# Fitting a helical minibinder to a methyltransferase

The surface covered by this binder combines several helices with the loops beside them, offering hydrophobic side chains, exposed backbone and a scattering of charges. It belongs to a class I SAM-dependent methyltransferase, and the sequence here may be just one domain of that protein.

Target sequence: MTEQNLENFSLEHLNLEAVYQGYKGDAPVGILAPWDIADAQPAVIAAEDAGQVSGDVIDVGCGLGDNAIFLASRGYRVTGIDGAPTAIQEAKKRARAKGLDVDFAVADATSLDGYENRFDTVIDSGLYHCLTEDNQRRYMDALYRATKPGARLHLLCFAEELPAVFPVAQRVSEKNLREIVGKQWNITVLRPVLYQTSLTPESIRQLISLAASETEDVSESLARFDPALASNPIDSVELDDQGRIKAPVWQLAAERIG

The minibinder has 79 residues in three helices.

Starting design: MKEIIEEFARILKELEKEYDKSDEYTPEEKIKIYENLIKKLYKLVVKAFKIGEKRAYLIAHLIFRIINTLIRFIQEIKK

Here is the predicted structure of the unmutated complex.
Amino acid sequence: MTEQNLENFSLEHLNLEAVYQGYKGDAPVGILAPWDIADAQPAVIAAEDAGQVSGDVIDVGCGLGDNAIFLASRGYRVTGIDGAPTAIQEAKKRARAKGLDVDFAVADATSLDGYENRFDTVIDSGLYHCLTEDNQRRYMDALYRATKPGARLHLLCFAEELPAVFPVAQRVSEKNLREIVGKQWNITVLRPVLYQTSLTPESIRQLISLAASETEDVSESLARFDPALASNPIDSVELDDQGRIKAPVWQLAAERIG
Amino acid sequence: MKEIIEEFARILKELEKEYDKSDEYTPEEKIKIYENLIKKLYKLVVKAFKIGEKRAYLIAHLIFRIINTLIRFIQEIKK
Repeated sequence: MTEQNLENFSLEHLNLEAVYQGYKGDAPVGILAPWDIADAQPAVIAAEDAGQVSGDVIDVGCGLGDNAIFLASRGYRVTGIDGAPTAIQEAKKRARAKGLDVDFAVADATSLDGYENRFDTVIDSGLYHCLTEDNQRRYMDALYRATKPGARLHLLCFAEELPAVFPVAQRVSEKNLREIVGKQWNITVLRPVLYQTSLTPESIRQLISLAASETEDVSESLARFDPALASNPIDSVELDDQGRIKAPVWQLAAERIG
Repeated sequence: MKEIIEEFARILKELEKEYDKSDEYTPEEKIKIYENLIKKLYKLVVKAFKIGEKRAYLIAHLIFRIINTLIRFIQEIKK
């Protein structure tokens, strides 16, 4: 991200492009990009295994492309879009490395201009909770225009039970999903599930140790404006068999109304 | 590296001052103040990434957590 780009960004994109710009270093990936597990999310795999993905697919907010690449490997024609140019560049590299053809593009999910009446299945893994409520409504309107009658939506977003260790601006209520998504989509599943992250208790301990060791002044201000970090936030997290943190999210499945 | 930590501390002190007197501001003024602080923090993230060391990335994460706090403040004001 250059200084010129900083002056033209929106608040919804502020953290994501900077995170992806930093991805090229040897950073502990789980701290900067906990969603990047170098694999498709288990809930996306399960939906496809259950026969709930069909036709042409759009992965909206595709990030580094893992879900889109998985679906392409299963034979679907997949379009992956994200507002972060660096993420799209990396997603294209990942697809090429696997010999898979995915149509990745930088695009605005709240407009989806040029994608009208194209898709039978929508994958949203982690985009919805990044949007303001006004932009969630615009996004749902854009998806309605971009999809065919009979389309299906599979959506994963941060739930209210998400541990404070996750640095997110918004956790999404059930009421929000039913009111905004439910306006145009017949919700058939809405339940909490565990989202796989690349974050580990060790990466959280390293962050806390760094904060404590640099200055007392920084530590005091952090405790005031980020009290969850100061309160040792990892005590009740669930882990996978590799020691990575699982995060509670909403799983929503729905069918387009009309 | 030390320069980035010192600048982060200065920005946090500015945040504390502006937060403590936030009742003196209109909602529009609060949003502008918080957006300006976010821009300063984001420039600092860019500087940290240019160093390209593990410690710089961890400091960048701490900065992102404060940015997210400010985004929540703005969202609460707009509600």

Each round makes one change to the baseline, the best design so far. All structures and binding outcomes are computed, and none has been checked by experiment.

## 1. E35->M

Binder E35, in helix 2, has no steady contact with the target. Which way does predicted affinity move with E35->M?

Downward. The methionine touches target N5, L6 and F9, but the binder shifts, and its R65 loses a hydrogen bond to the backbone of target A164 and contact with L229. The new packing may come at the expense of a better fit elsewhere.

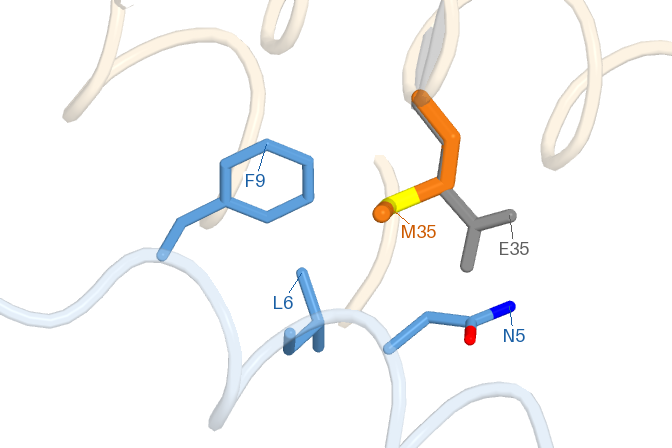
E35->M near target N5, L6 and F9, with the old binder laid onto the new pose, the old side chain gray, the new one orange and target residues blue. These views use one predicted model apiece and draw its polar contacts as dashes; some don't hold up in repeat predictions, and the text doesn't count them.

## 2. L12->E

Binder L12, in helix 1, rests against target V218 and S221. Can the L12->E variant out-bind the baseline?

No, it is predicted to fall far short. The binder cannot be placed reliably, so there are no new contacts to inspect. Burying a negative charge against a valine is probably costly.

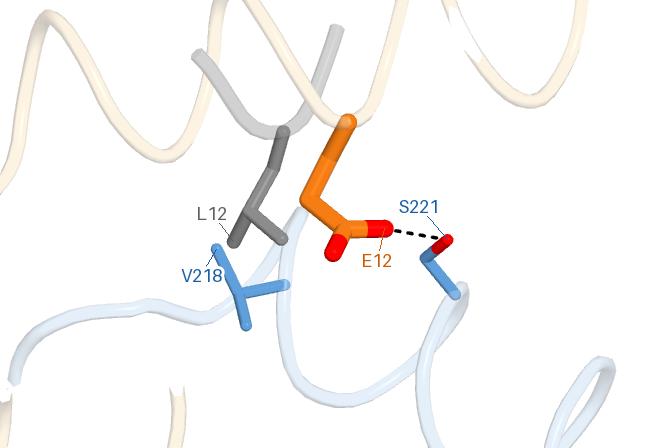
L12->E with target V218 and S221.

## 3. R65->W

Binder R65, in helix 3, hydrogen-bonds to the backbone of target A164 and V165, forms a salt bridge with D226 and touches L229. Tighter or looser binding after R65->W?

Looser, the prediction says, and no dependable pose emerges. Tryptophan has no charge and fewer hydrogen-bond donors, so it likely cannot replace arginine's polar network.

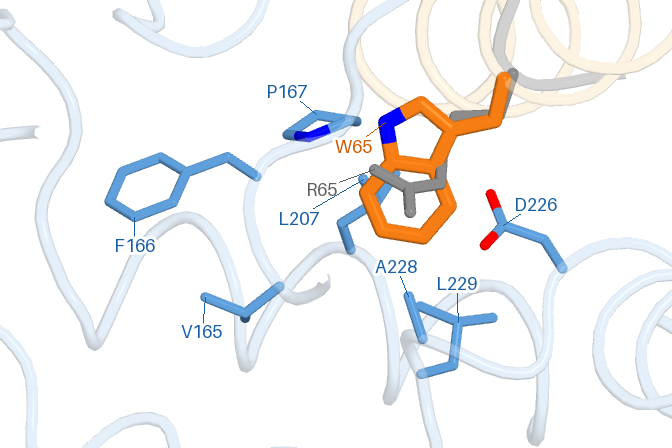
R65->W with target V165, P167, D226 and L229.

## 4. Y42->E

Binder Y42, in helix 2, lies against target M1, L14 and A18. Would Y42->E make a stronger or a weaker candidate?

Stronger, by prediction, and it becomes the baseline. The glutamate only grazes target H13. Elsewhere, binder K54 gains a hydrogen bond to target Q206 and binder L62 reaches target L210, while binder I66 loses target F225. Removing the bulky ring may let the binder settle more comfortably.

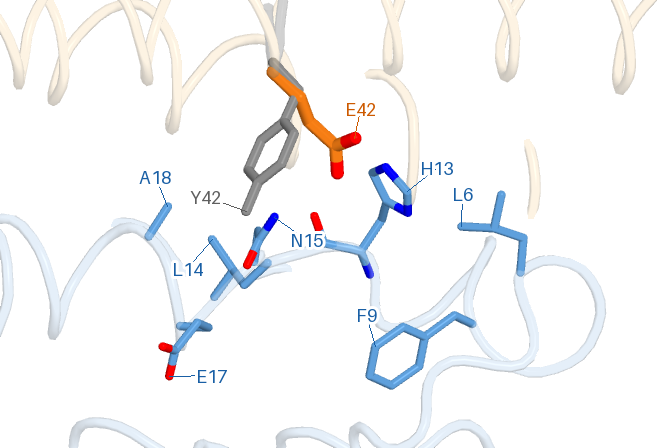
Y42->E with target H13, L14, A18 and their neighbors.

## 5. V45->M

Binder V45, also in helix 2, makes no consistent contact with the target. Is V45->M positive, negative or null for predicted affinity?

Positive, most likely, so M45 joins E42 in the baseline. Methionine reaches target A18, and binder I66 regains target F225, although binder N68 loses its hydrogen bond to the backbone of target P167. The longer side chain plausibly spans a gap that valine leaves open.

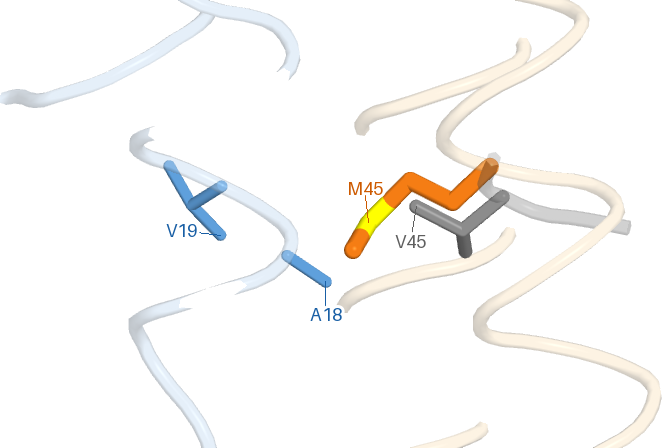
V45->M with target A18 and V19.

## 6. F49->D

Binder F49, in helix 2, sits against target V19, G22 and L32. Where does modelled affinity go with F49->D?

Sharply downward. Aspartate touches target N15 instead, and binder K13 loses a salt bridge to target D217. A short, charged side chain seems a poor cover for this nonpolar patch.

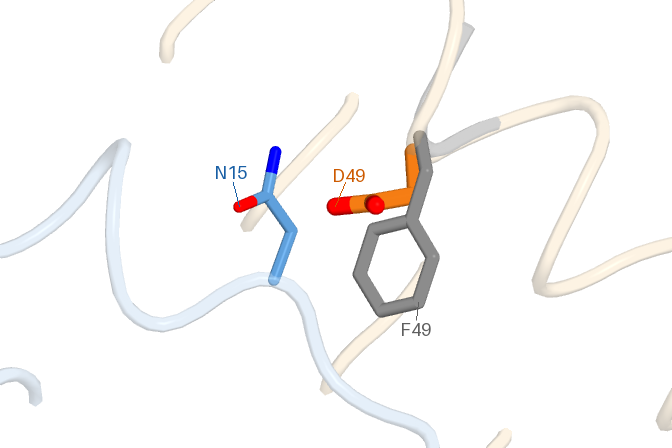
F49->D near target N15, with the old binder laid onto the new pose.

## 7. R65->W

In the baseline carrying E42 and M45, binder R65 hydrogen-bonds to the backbone of target V165, pairs with D226 and touches P167 and L229. Can R65->W out-bind this baseline?

No, its predicted binding is far weaker. Tryptophan contacts target P167, L207, D226 and L229, but the salt bridge and hydrogen bond disappear. Binder T69 also loses its hydrogen bond to target F225. Packing apparently cannot repay those polar losses.

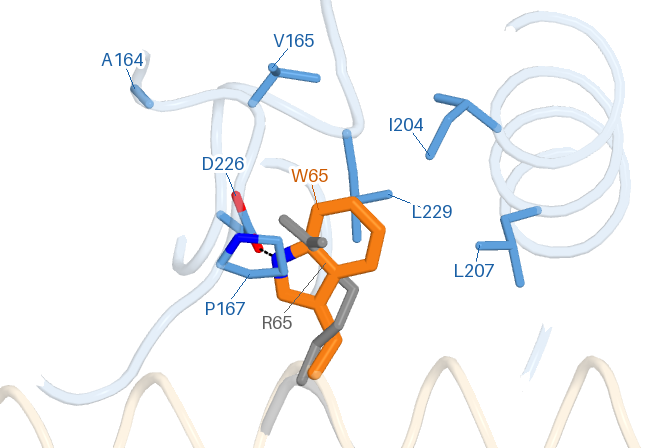
R65->W with target V165, P167, L207, D226 and L229.

## 8. T69->W

Binder T69, in helix 3, touches target F225 and hydrogen-bonds to its backbone. Should we expect tighter or looser binding after T69->W?

Looser. Tryptophan keeps both interactions, but binder I66 and F73 lose contact with target F225. The large ring may crowd out its neighbors, a cost that new contacts from binder R55 and R72 do not seem to cover.

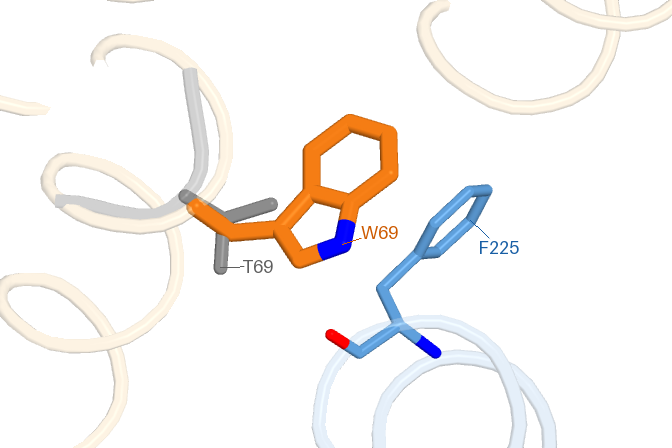
T69->W with target F225.

## 9. Y19->M

Binder Y19 meets target F225 from helix 1. Is the Y19->M variant a stronger or a weaker candidate?

Weaker, the modelling suggests. Methionine still touches target F225, but binder F73 no longer does, while binder R55 picks up target L210. Tyrosine's rigid ring may be better at organizing the cluster around that target phenylalanine.

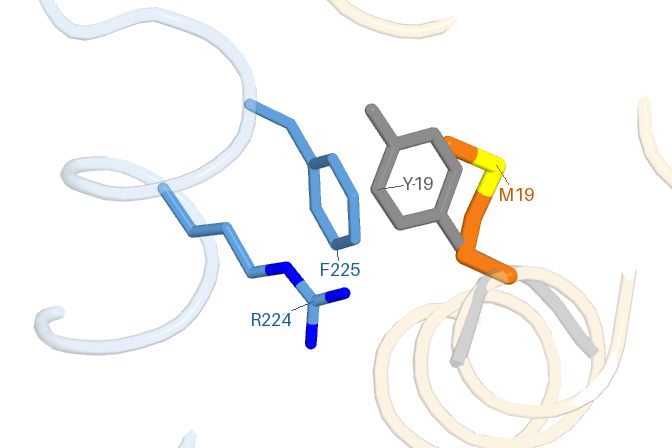
Y19->M with target R224 and F225.

## 10. L12->H

Binder L12 leans on target V218 and S221. Does L12->H rate as positive, negative or null for computed affinity?

Probably negative. Histidine hydrogen-bonds to target S221 and the backbone of L222 and touches F225, but it leaves V218, as does binder F8. The new bonds may not offset the cost of taking a polar ring out of water and losing leucine's fit.

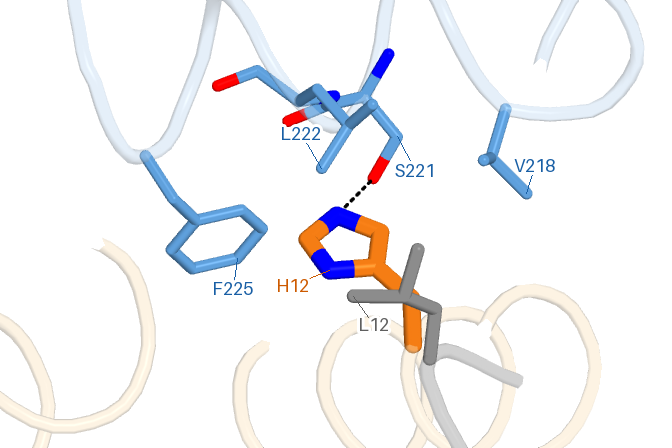
L12->H with target V218, S221, L222 and F225.

## 11. R65->K

Binder R65 links the backbone of target V165 with the charge of D226. Which direction does expected affinity take with R65->K?

Downward. Lysine keeps the salt bridge and bonds to the backbone of target A164 instead. Other polar contacts appear, but binder F8 loses target L222 and binder I66 loses target F225. Charge alone seems insufficient, and arginine's broad, flat tip may suit the site better.

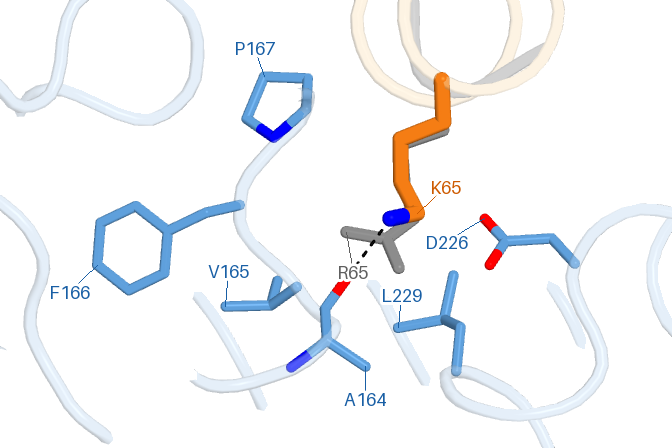
R65->K with target A164, V165, P167, D226 and L229.

## 12. R65->M

Besides making those polar contacts, binder R65 lies along target P167 and L229. Can the R65->M variant beat the baseline?

No, it trails by a wide predicted margin. Methionine touches target V165 and L229, with no hydrogen bond or salt bridge. It resembles arginine's flexible stem, which suggests that the missing charged tip matters.

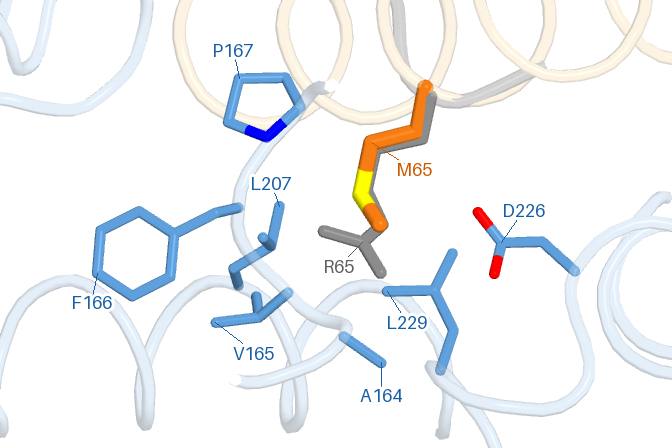
R65->M with target V165, P167, D226 and L229.

## 13. R65->F

The baseline still has binder R65 bridging target V165 and D226. Tighter or looser with R65->F?

Much looser, as modelled. The ring contacts target P167, L207 and D226. It probably shields that aspartate from water without supplying a compensating charge.

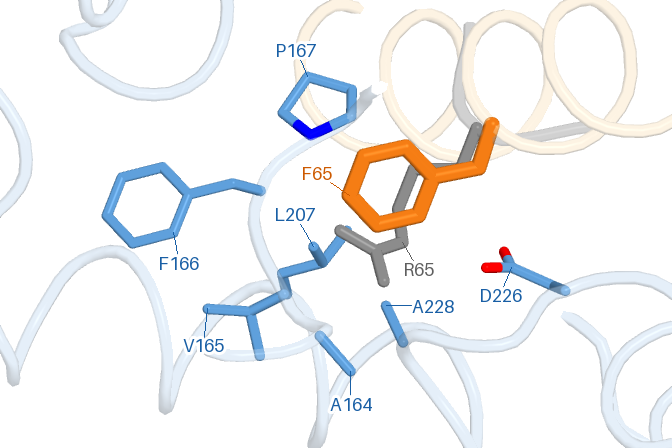
R65->F with target V165, P167, L207 and D226.

## 14. H61->F

Binder H61, in helix 3, nestles among target I31, P167 and L207 and hydrogen-bonds to the I31 backbone. Would H61->F give a stronger or a weaker candidate?

Neither; predicted binding is about equal, so H61 stays. Phenylalanine keeps the same neighbors without the hydrogen bond. Ring shape may be what counts here, or easier burial may balance the lost bond.

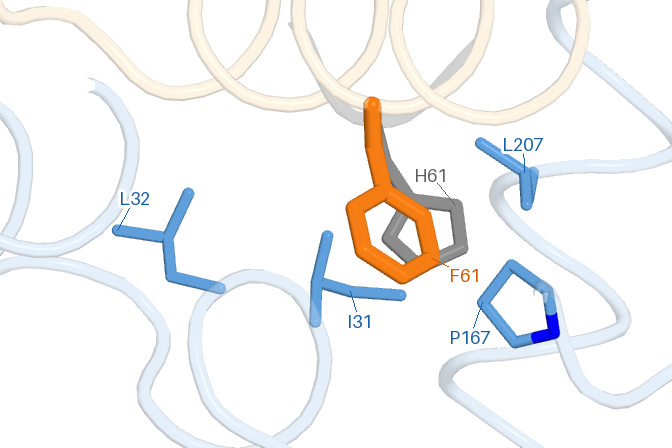
H61->F with target I31, L32, P167 and L207.

## 15. F64->L

Binder F64, in helix 3, contacts target L14, V19 and P167. Is F64->L positive, negative or null for predicted affinity?

Null, most likely, and F64 stays. Leucine merely brushes target L14, while binder N68 and R72 gain hydrogen bonds to the backbone of target P167 and V168, respectively. These gains may cancel the lost packing.

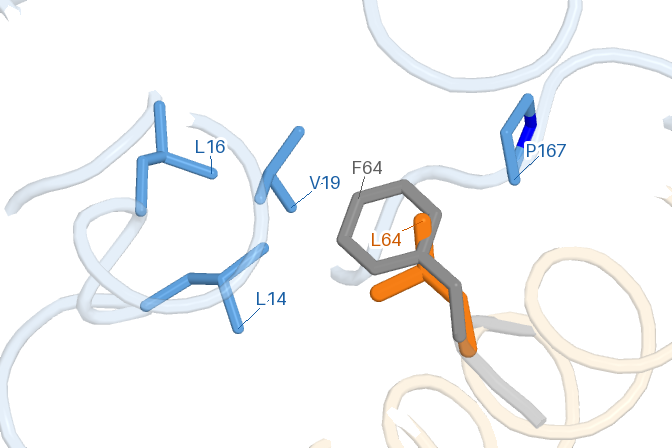
F64->L with target L14, L16, V19 and P167.

## 16. F49->I

Binder F49 covers target V19, G22 and L32. Which way does computed affinity move with F49->I?

Upward, and I49 enters the baseline. Isoleucine keeps target G22 and L32, gives up V19 and adds nothing new, so the contacts alone do not explain the gain. A smaller hydrophobic side chain may simply fit with less strain.

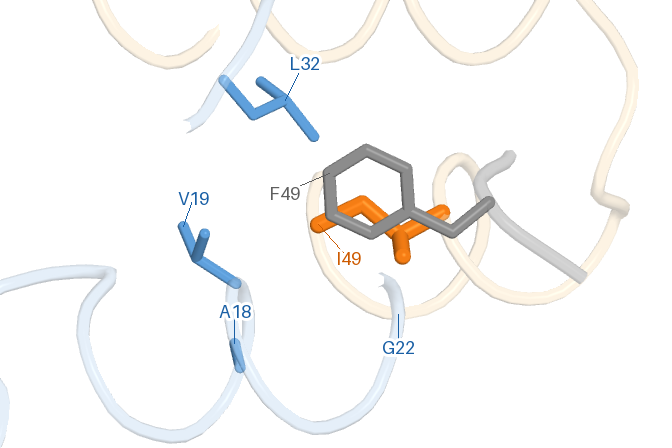
F49->I with target A18, V19, G22 and L32.

## 17. R65->Y

Binder R65 now hydrogen-bonds to the backbone of target A164 and V165, pairs with D226 and touches L229. Can the R65->Y variant out-bind the baseline?

No, the prediction puts it far behind. Tyrosine keeps a hydrogen bond to target V165 and packs widely, adding F166, P167 and L207. The salt bridge is gone, however, and binder I66 loses target F225. As with the other neutral replacements, the missing charge is the likely problem.

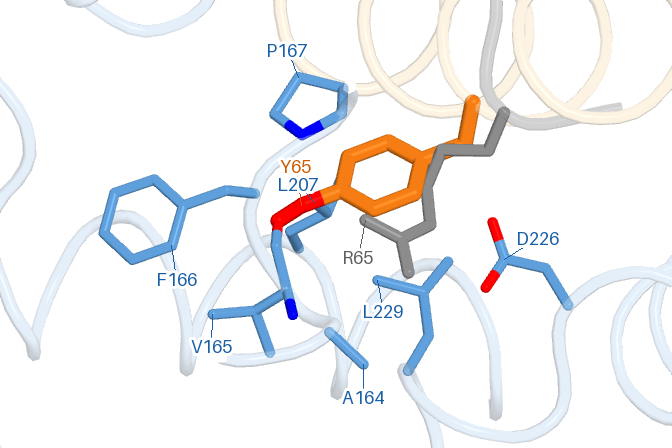
R65->Y with target V165, F166, P167, L207, D226 and L229.

## What this target wants

The best design carries Y42->E, V45->M and F49->I, all in helix 2. It is predicted to bind far better than the start, with a confidently modelled interface.

Final design: MKEIIEEFARILKELEKEYDKSDEYTPEEKIKIYENLIKKLEKLMVKAIKIGEKRAYLIAHLIFRIINTLIRFIQEIKK

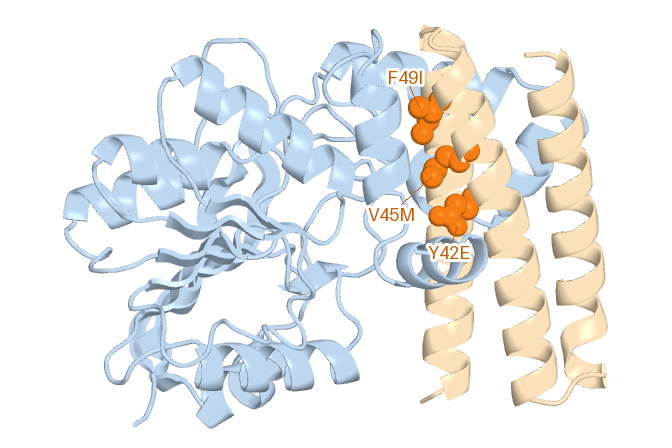
The final complex, with the target pale blue, the binder pale orange and the side chains that differ from the start as orange spheres.

The predictions favor arginine at binder position 65, where it pairs with target D226 and hydrogen-bonds to the backbone of the A164 and V165 loop. Lysine falls short, and neutral replacements usually fall far short, even when they pack extensively.

They also favor a hydrophobic face against the target's helices. Binder L12 suits target V218 better than a charged or polar residue does. Binder L15, Y19, I66, T69 and F73 surround target F225, with tyrosine preferred over methionine at 19 and compact threonine over tryptophan at 69. Binder L58 and L62 cover target L207 and L210, and binder D20 and R55 form salt bridges with target R224 and E214, though none of these four is varied. Binder positions 61 and 64 tolerate phenylalanine and leucine, respectively.

On helix 2, the predictions prefer glutamate to tyrosine at 42, methionine to valine at 45, and isoleucine at 49, where aspartate is very costly. They argue against putting charge on the nonpolar patches, crowding target F225, or adding peripheral contacts that shift the whole binder.